Shaping a minibinder for a DUF600 protein

Our target is a DUF600 domain-containing protein from Bacteroidota, possibly just one domain of it. The site is an acidic surface where an exposed strand lies among helices and loops.

Here is the target: MSLDKKFQELFTKMVEISFEYVNRNVKEVEGIYIYNAMEGGEYCYNVFYKINNNIVESHEVNLVSEEQYDVSDERCFGMLELGSGYLENIEKLFKKSERNIPTLLKMFYNPKTGEFNNDISYEFNYLNHEERIAEDGFEEWIIEEKNKLAEV

And here is our starting minibinder, 76 residues long: MKEIEKEIIIKNKDDGKKVLRIKIYIDDDEVKVFSKEGGRPRLIIFKDTEYKDEQVKNLIKRLIKKGRKLEKLKNK

In silico complex, binder last:
């Protein structure tokens, strides 16, 4: 299997994990936002959604959805744990390919259209920082997407 | 394989609700830091790093500091 095909499979798996969390519901899920931070041996995977024209985190999906999803701690943390594992594999593949290793992958998937975007960054933002943690970037991204909705 | 679990809980004084819960699982290959902040699930994994003890300590300090800041805001 080619290197590019291996990357494609891992990106697909990360999307599939987050899409399965919302039962692959194409009727109301309009966006899946996947945050991946990997700085200096730290791995952070987390997800938020656009559902019925609202931006919500994984534990909040039932506040805006018509379908009732399983938002138990077991399911939420299970998703984060599985996604973090695939993120580790992505980093290993970057190392094996002798490519520069990114610190941040911000992925977007629209289940209705099939649109996929992967915004890749190489800056170190959290490693050895006195106050910032990886989740601060995740929270900032959520606010940014909420602001974009308010502009329409 | 030995799994060590440590738990840290910060609660709101007025209603007793958990503001921050941190669970830490340690084995030979990795450290998993699960946290729940105001219902938000979070996970950070440290793996294959010679220096993970200091990184984990720093993360825990920052999470605790963040949790106490949220406690103050809820008590305003």
């Amino acid at each position: 299997m080619s290197l590019d095909k291996k990357f494609q499979e891992l990106f697909t798996k990360m999307v599939e994990i987050s899409f399965e969390y919302v039962n692959r519901n194409v009727k109301e899920v309009e966006g899946i936002y996947i945050y991946n931070a990997m700085e200096g041996g730290e791995y952070c995977y987390n997800v938020f959604y656009k559902i019925n024209n609202n931006i919500v985190e994984s534990h909040e999906v039932n506040l805006v959805s018509e379908e009732q999803y399983d938002v138990s701690d077991e399911r939420c943390f299970g998703m984060l744990e599985l996604g973090s594992g695939y993120l580790e594999n992505i980093e290993k593949l970057f190392k094996k390919s002798e490519r520069n290793i990114p610190t941040l992958l911000k992925m977007f998937y629209n289940p209705k259209t099939g649109e996929f975007n992967n915004d890749i960054s190489y800056e170190f933002n959290y490693l050895n920082h006195e106050e910032r943690i990886a989740e601060d970037g995740f929270e900032e991204w959520i606010i940014e997407e909420k602001n974009k909705l308010a502009e329409v | 394989m030995k799994e060590i679990e440590k738990e840290i809980i910060i609660k709101n004084k007025d209603d007793g609700k958990k503001v921050l819960r941190i669970k830490i699982y340690i084995d030979d290959d990795e450290v998993k830091v699960f946290s729940k902040e105001g219902g938000r699930p979070r996970l950070i994994i440290f793996k294959d790093t010679e220096y993970k003890d200091e990184q984990v300590k720093n993360l825990i300090k920052r999470l605790i500091k963040k949790g106490r800041k949220l406690e103050k805001l809820k008590n305003k």

Every structure and every effect on binding here comes from computation, with no experiment behind it.

The binder's fourth strand pairs with the target's strand around Y43. Its third strand faces the target helix bearing F77 and E81, and its own helix lies against the target loop around I133. Each mutant swaps binder residues in the parent sequence, the best design so far.

We begin with S35Y+F46S+K47H+L59F. Binder S35 grazes target F77, F46 rests on target E42, and L59 on target I133. Binder K47 pairs with the backbone of target G41 and forms a salt bridge with target E88. In this mutant, the predicted interaction is greatly weakened. The tyrosine reaches target E135 and the phenylalanine keeps I133, but serine hardly meets E42, and histidine offers E88 only a hydrogen bond. Lost packing and charge pairing may both contribute.

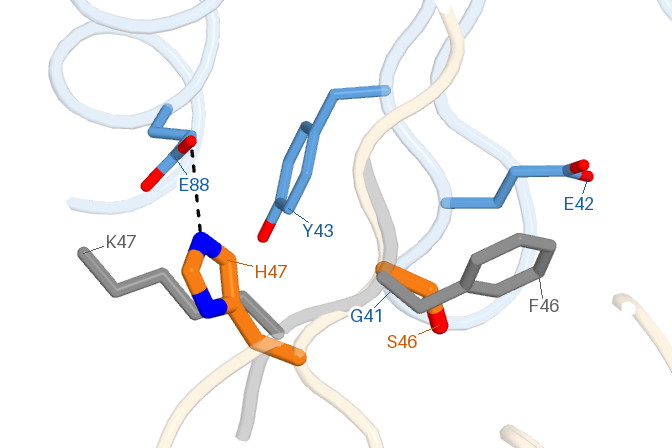
K47H and F46S near target G41, E42, Y43 and E88, with old side chains gray, new ones orange and target residues blue. In every panel, a dashed line is a polar contact in that particular model; the description keeps to bonds found in a majority of the models.

Next is I45F. The isoleucine pairs backbones with target Y43 and leans on target S84. This mutant's predicted affinity stays about level with the parent's. The ring adds packing on target Y43 and E88, but the backbone pairing is unchanged and may be what matters.

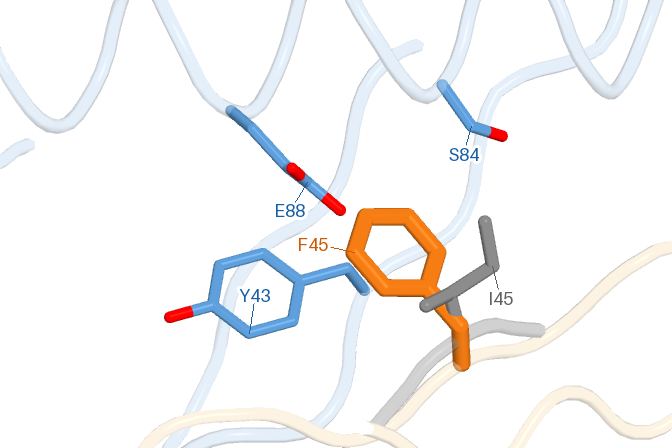
I45F with target Y43, S84 and E88.

Now take E37A+L43Y+F46Y+Q55E. Binder E37 sits near the like charge of target E139, L43 lies on target L80 and E81, F46 meets target E42, and Q55 hydrogen-bonds to the backbone of target G40. Incorporating these swaps is expected to reduce affinity. The tyrosines add contacts with target S84 and E42, while positions 37 and 55 disengage. Crowding or the new acid could be responsible, but we cannot separate them.

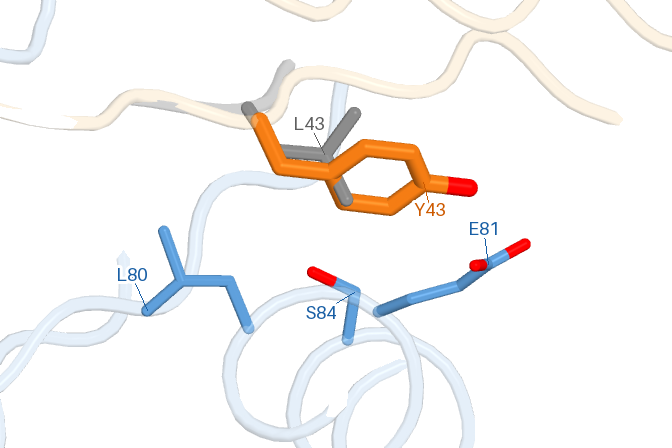
L43Y with target L80, E81 and S84.

K66Q changes a lysine that forms salt bridges with target D136 and E139. The prediction is a wash. Glutamine only brushes target I133 and D136, so those bridges seem dispensable, perhaps because water competes for exposed charges.

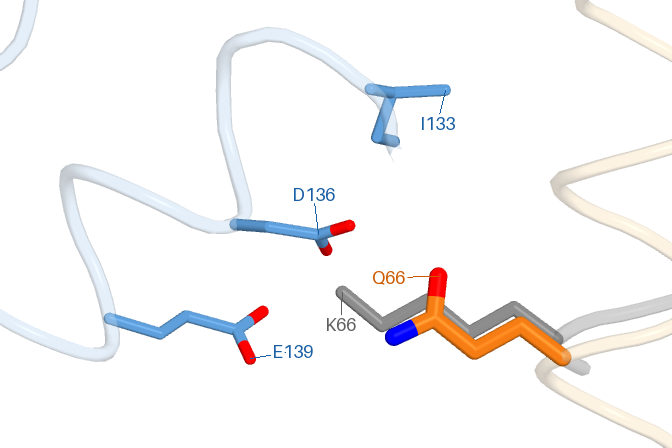
K66Q with target I133, D136 and E139.

G39L puts a side chain on a loop glycine that just skims target H59. With it in place, modelled binding stays level. Leucine does settle against that histidine, but the contact is apparently too peripheral to matter.

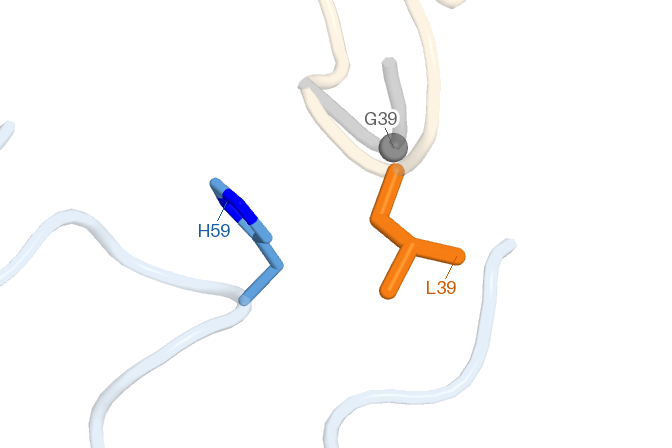
G39L beside target H59.

F34D replaces a ring that lies against target F77. In this mutant, the computed interaction is preserved. Aspartate still touches F77, and the contacts don't explain why so drastic a change is tolerated.

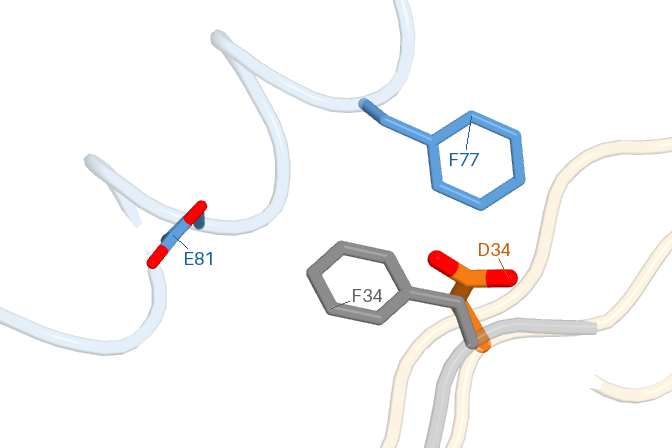
F34D with target F77 and E81.

K32P alters a third-strand lysine that pairs with target E81. The predicted affinity sinks far below the parent's. Proline makes no lasting contact, binder F34 leaves target F77, and binder K36 loses its bridge to target D73, while binder R21 and K23 move in. Proline lacks a backbone NH, so it probably disturbs the strand as well as removing a charge.

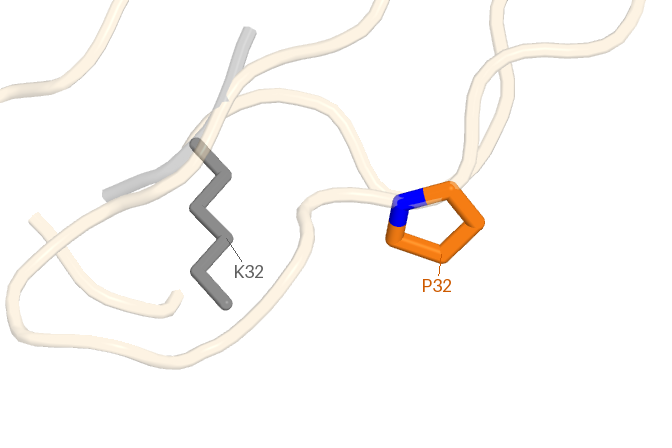
K32P, with the old binder laid onto the new pose and no target residue close enough to draw.

Consider E30R+R40Q+L59F+R62L. Binder E30 is near target E88, R40 bridges to target E57 and E139, and L59 touches target I133. Binder R62 hydrogen-bonds to the backbone of target Y126, H129 and R132. Incorporating the set is expected to leave affinity much the same. The new arginine pairs with E88, glutamine gives up the bridges, and phenylalanine and leucine both lie on I133, without the arginine's hydrogen bonds. Gains and losses may cancel.

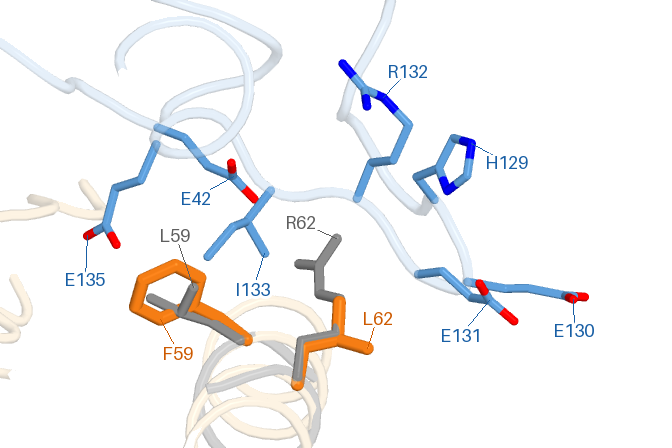
R62L and L59F beside the target stretch from H129 to I133.

P41D changes a proline nestled against target H59, C76 and F77, its backbone hydrogen-bonded to target N46. This is likely a wash for binding. Aspartate packs only on C76 and comes near the like charge of target D73, but the backbone bond survives. Binder Y25 and L43 now cover F77, which may compensate.

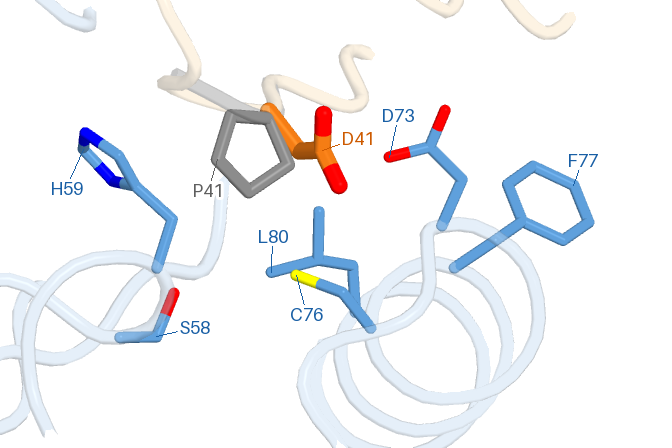
P41D with target H59, D73, C76 and F77.

Q55A shortens the helix glutamine that reaches the backbone of target G40. With it in place, predicted binding rises. Alanine merely grazes target E42, while elsewhere binder K36 gains packing on target F77 and binder R40 loses its bridge to target E57. A smaller side chain may let the binder settle better, though the contacts give no clear reason. This becomes the parent sequence.

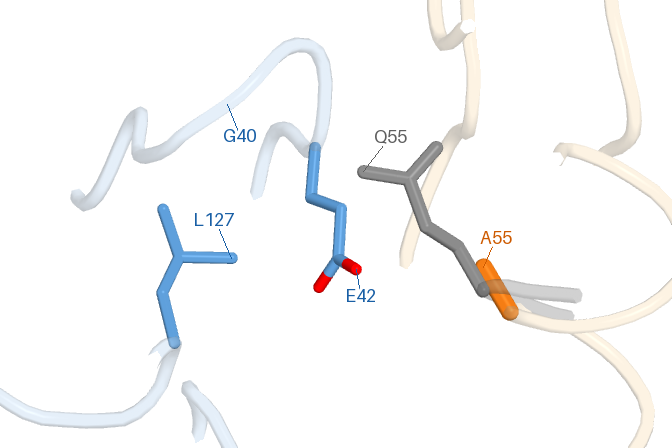
Q55A with target G40, E42 and L127.

Next comes R42S. In the new parent, this arginine bridges to target E57 and E139 and stretches across target E135 and F138. In the mutant, the modelled interaction is weakened. Serine hydrogen-bonds to E135 but reaches none of the others, although binder R40 picks up E57. Serine is probably too short to cover this patch.

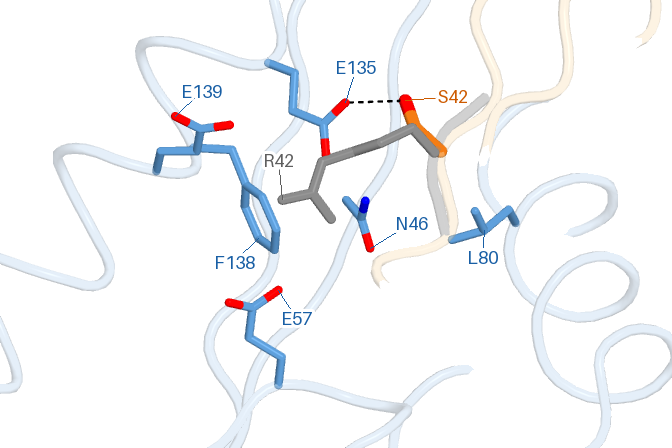
R42S with target E57, E135, F138 and E139.

Now E30N+K32Y+F46R+R62H. Binder E30 is near target E88, K32 pairs with target E81, F46 rests on target E42, and R62 bonds to the backbone of target H129 and R132. The predicted affinity drops below the parent's. Asparagine and tyrosine find no stable partner, the new arginine pairs with E42, and histidine bonds to the backbone of target E131 instead. Losing the E81 bridge is one plausible cost among several.

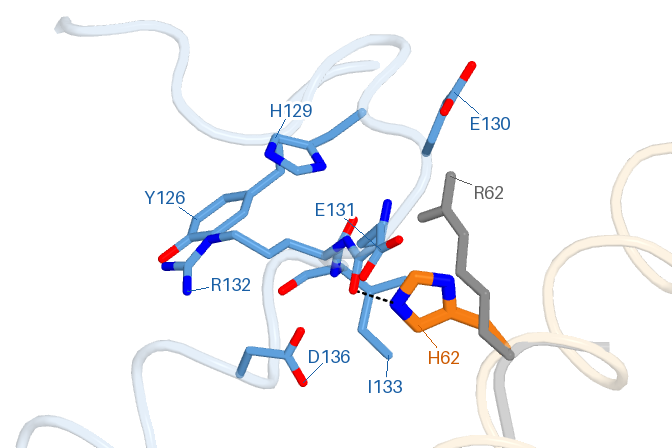
R62H beside target H129, E131, R132 and I133.

In R40Q+P41S+L59M+R62W, we replace binder R40, which lies on target E57 and H59, and P41, which sits against target C76 and F77. We also change L59 and R62, which both meet target I133. Incorporating these swaps is predicted to lower affinity. The binder shifts, serine barely engages, and methionine loses contact, although glutamine hydrogen-bonds to E57 and tryptophan to target E135. The bulky ring or the lost proline packing might unseat it.

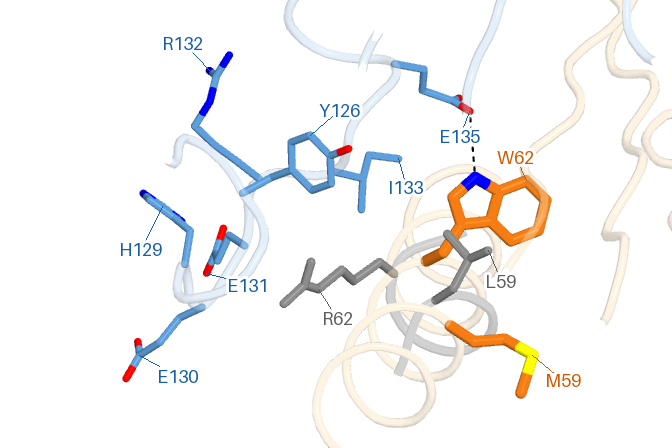
R62W and L59M near target R132, I133 and E135.

We turn to E37R+I45V+L59H+R62K. Binder E37 faces the like charges of target E135 and E139, and I45 lies on target Y43 and S84. Binder L59 and R62 touch target I133, with the arginine also bonding to the loop's backbone. The set is likely an improvement in binding. The new arginine forms a salt bridge with E139, valine keeps the strand pairing, histidine keeps I133, and lysine keeps the loop bonds. Binder D48 and T49 also gain hydrogen bonds to the backbone of target G41. Turning repulsion into attraction is an appealing explanation, but no swap is isolated. All four pass into the parent sequence.

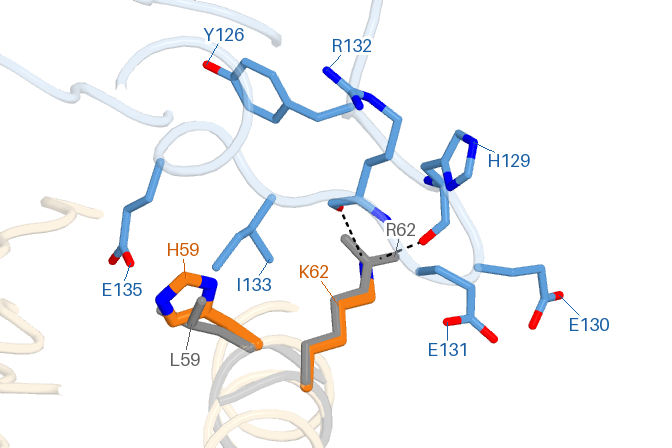
R62K and L59H beside target H129, E131, R132 and I133.

Then comes K32S+F34L+R42V+F46R. Binder K32 pairs with target E81, F34 touches target F77, R42 spans target E57, E135, F138 and E139, and F46 meets target E42. With these swaps in place, computed binding falls. Leucine keeps F77 and the new arginine pairs with E42, but serine loses E81 and valine reaches only E135. The short side chains at 32 and 42 are reasonable suspects.

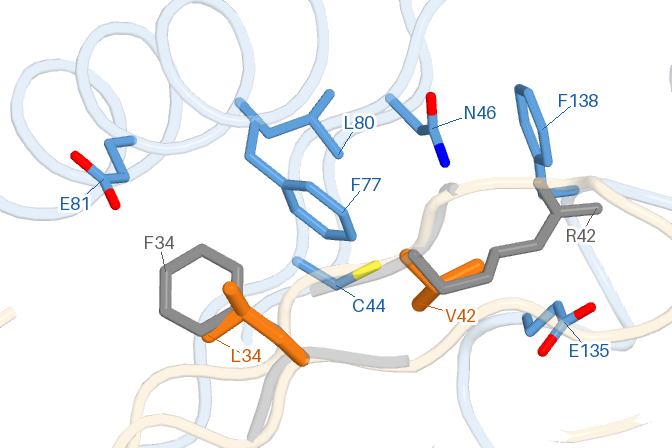
R42V and F34L with target F77, E81, E135 and F138.

R42D+F46M+E50Q+K62E again changes binder R42, among the target's acids, and F46, on target E42. Binder E50 has no regular partner, and K62 holds the target loop at H129 and R132. In this mutant, the predicted interaction is severely weakened. No reliable bound arrangement emerges, so we cannot read new contacts. Replacing positive charges with negative ones probably sets up repulsion from this acidic surface.

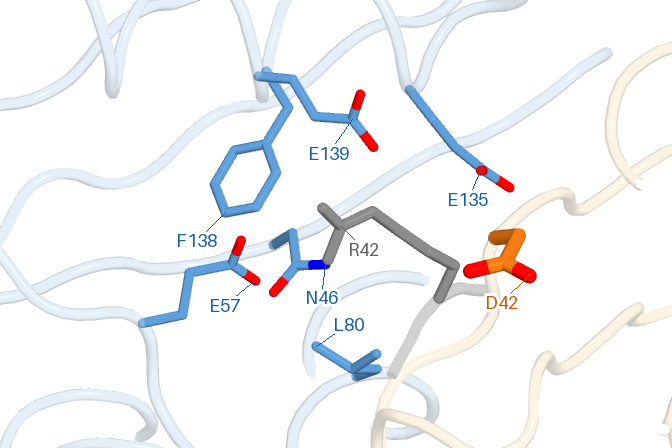
R42D, with the mutant laid onto the earlier design's pose, near target E57, E135, F138 and E139.

D48N alters a loop aspartate that pairs backbones with target G41 and sits near the like charge of target E91. The predicted affinity stays about level with the parent's. Asparagine keeps the pairing and adds hydrogen bonds to target Y43 and E88, so the backbone seems more important here than the charge.

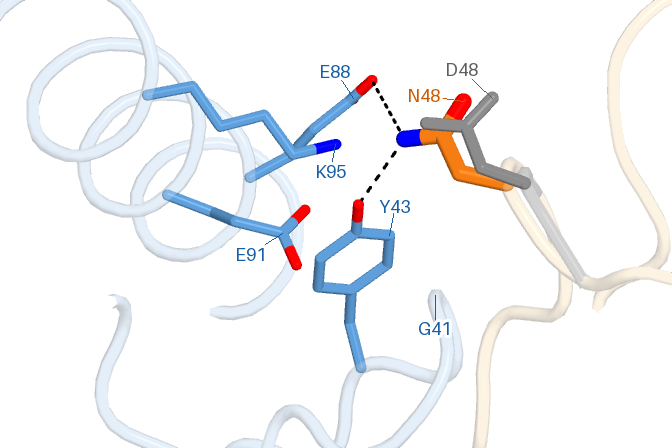
D48N with target G41, Y43, E88 and E91.

Take G39L+V45A+A55R+K62V. Binder G39 skims target H59, V45 pairs with target Y43, A55 grazes target E42, and K62 bonds to the backbone of target H129 and R132. Incorporating these is not expected to alter affinity appreciably. Leucine adds little, and alanine keeps the pairing. Arginine reaches target G40, E42 and L127, while valine drops the loop bonds but still packs on target E131 and I133. The gains at 55 may offset the losses at 62.

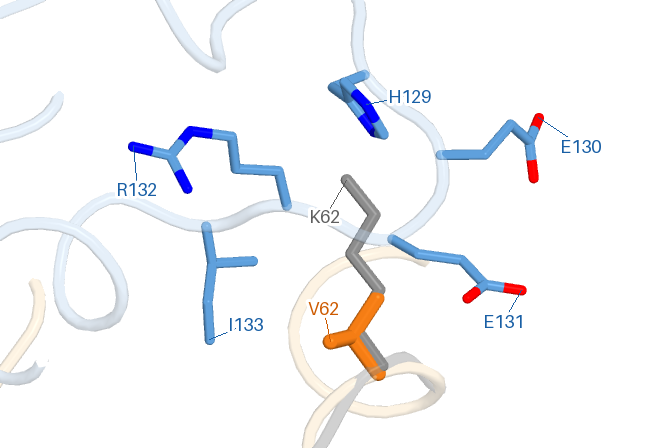
K62V beside target H129, E131, R132 and I133.

R42M replaces the arginine that bridges to target E57 and E139 and covers target E135 and F138. For binding, it is likely a wash. Methionine has no charge but still lies on E135 and F138, while binder R37 and R40 form bridges to target E135 and E57. Serine and valine both miss F138, so reach may count for more than positive charge at this position.

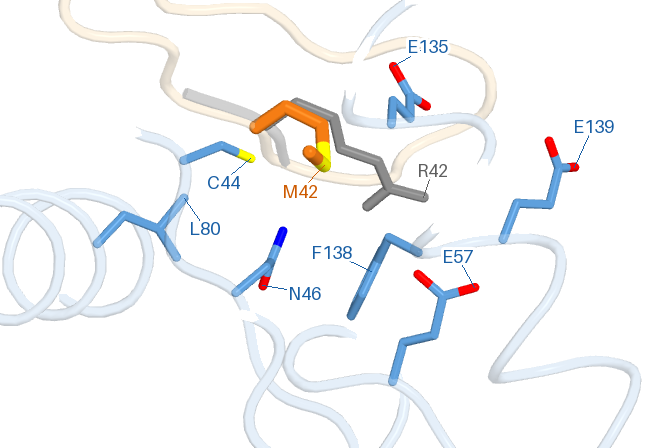
R42M with target E57, E135, F138 and E139.

The best design overall therefore carries E37R+I45V+Q55A+L59H+R62K. It is predicted to bind far better than the start, with a confidently modelled interface.

Here is its sequence: MKEIEKEIIIKNKDDGKKVLRIKIYIDDDEVKVFSKRGGRPRLIVFKDTEYKDEAVKNHIKKLIKKGRKLEKLKNK

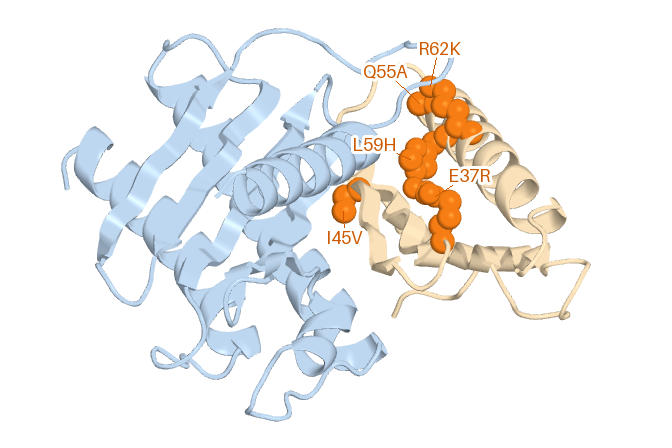
The whole final complex, with the target pale blue, the binder pale orange and the side chains that differ from the start as orange spheres.

So what does this target want? The predictions favor backbone pairing from binder positions 45, 47 and 48 to target Y43 and G41, with considerable freedom of side chain at 45. They favor a long side chain at binder 42, arginine or methionine, that reaches target F138. Alanine at binder 55 is the only swap that helps on its own.

With less certainty, they favor positive residues facing the target's acids: binder K32 toward target E81, R37 toward target E139, and K47 toward target E88. Binder 59 and 62 should stay against target I133, with lysine at 62 also bonding to the loop's backbone. Phenylalanine is the cautious choice at binder 46, since every replacement appears in a weaker mutant, though never alone. Binder 34, 39, 41 and 66 each tolerate a very different residue.

The predictions argue against proline at binder 32 and a short side chain at 42. On the evidence of combined swaps, they also discourage acids at 42 and 62 and rings at 62. And an extra contact, on its own, is no promise of better predicted binding.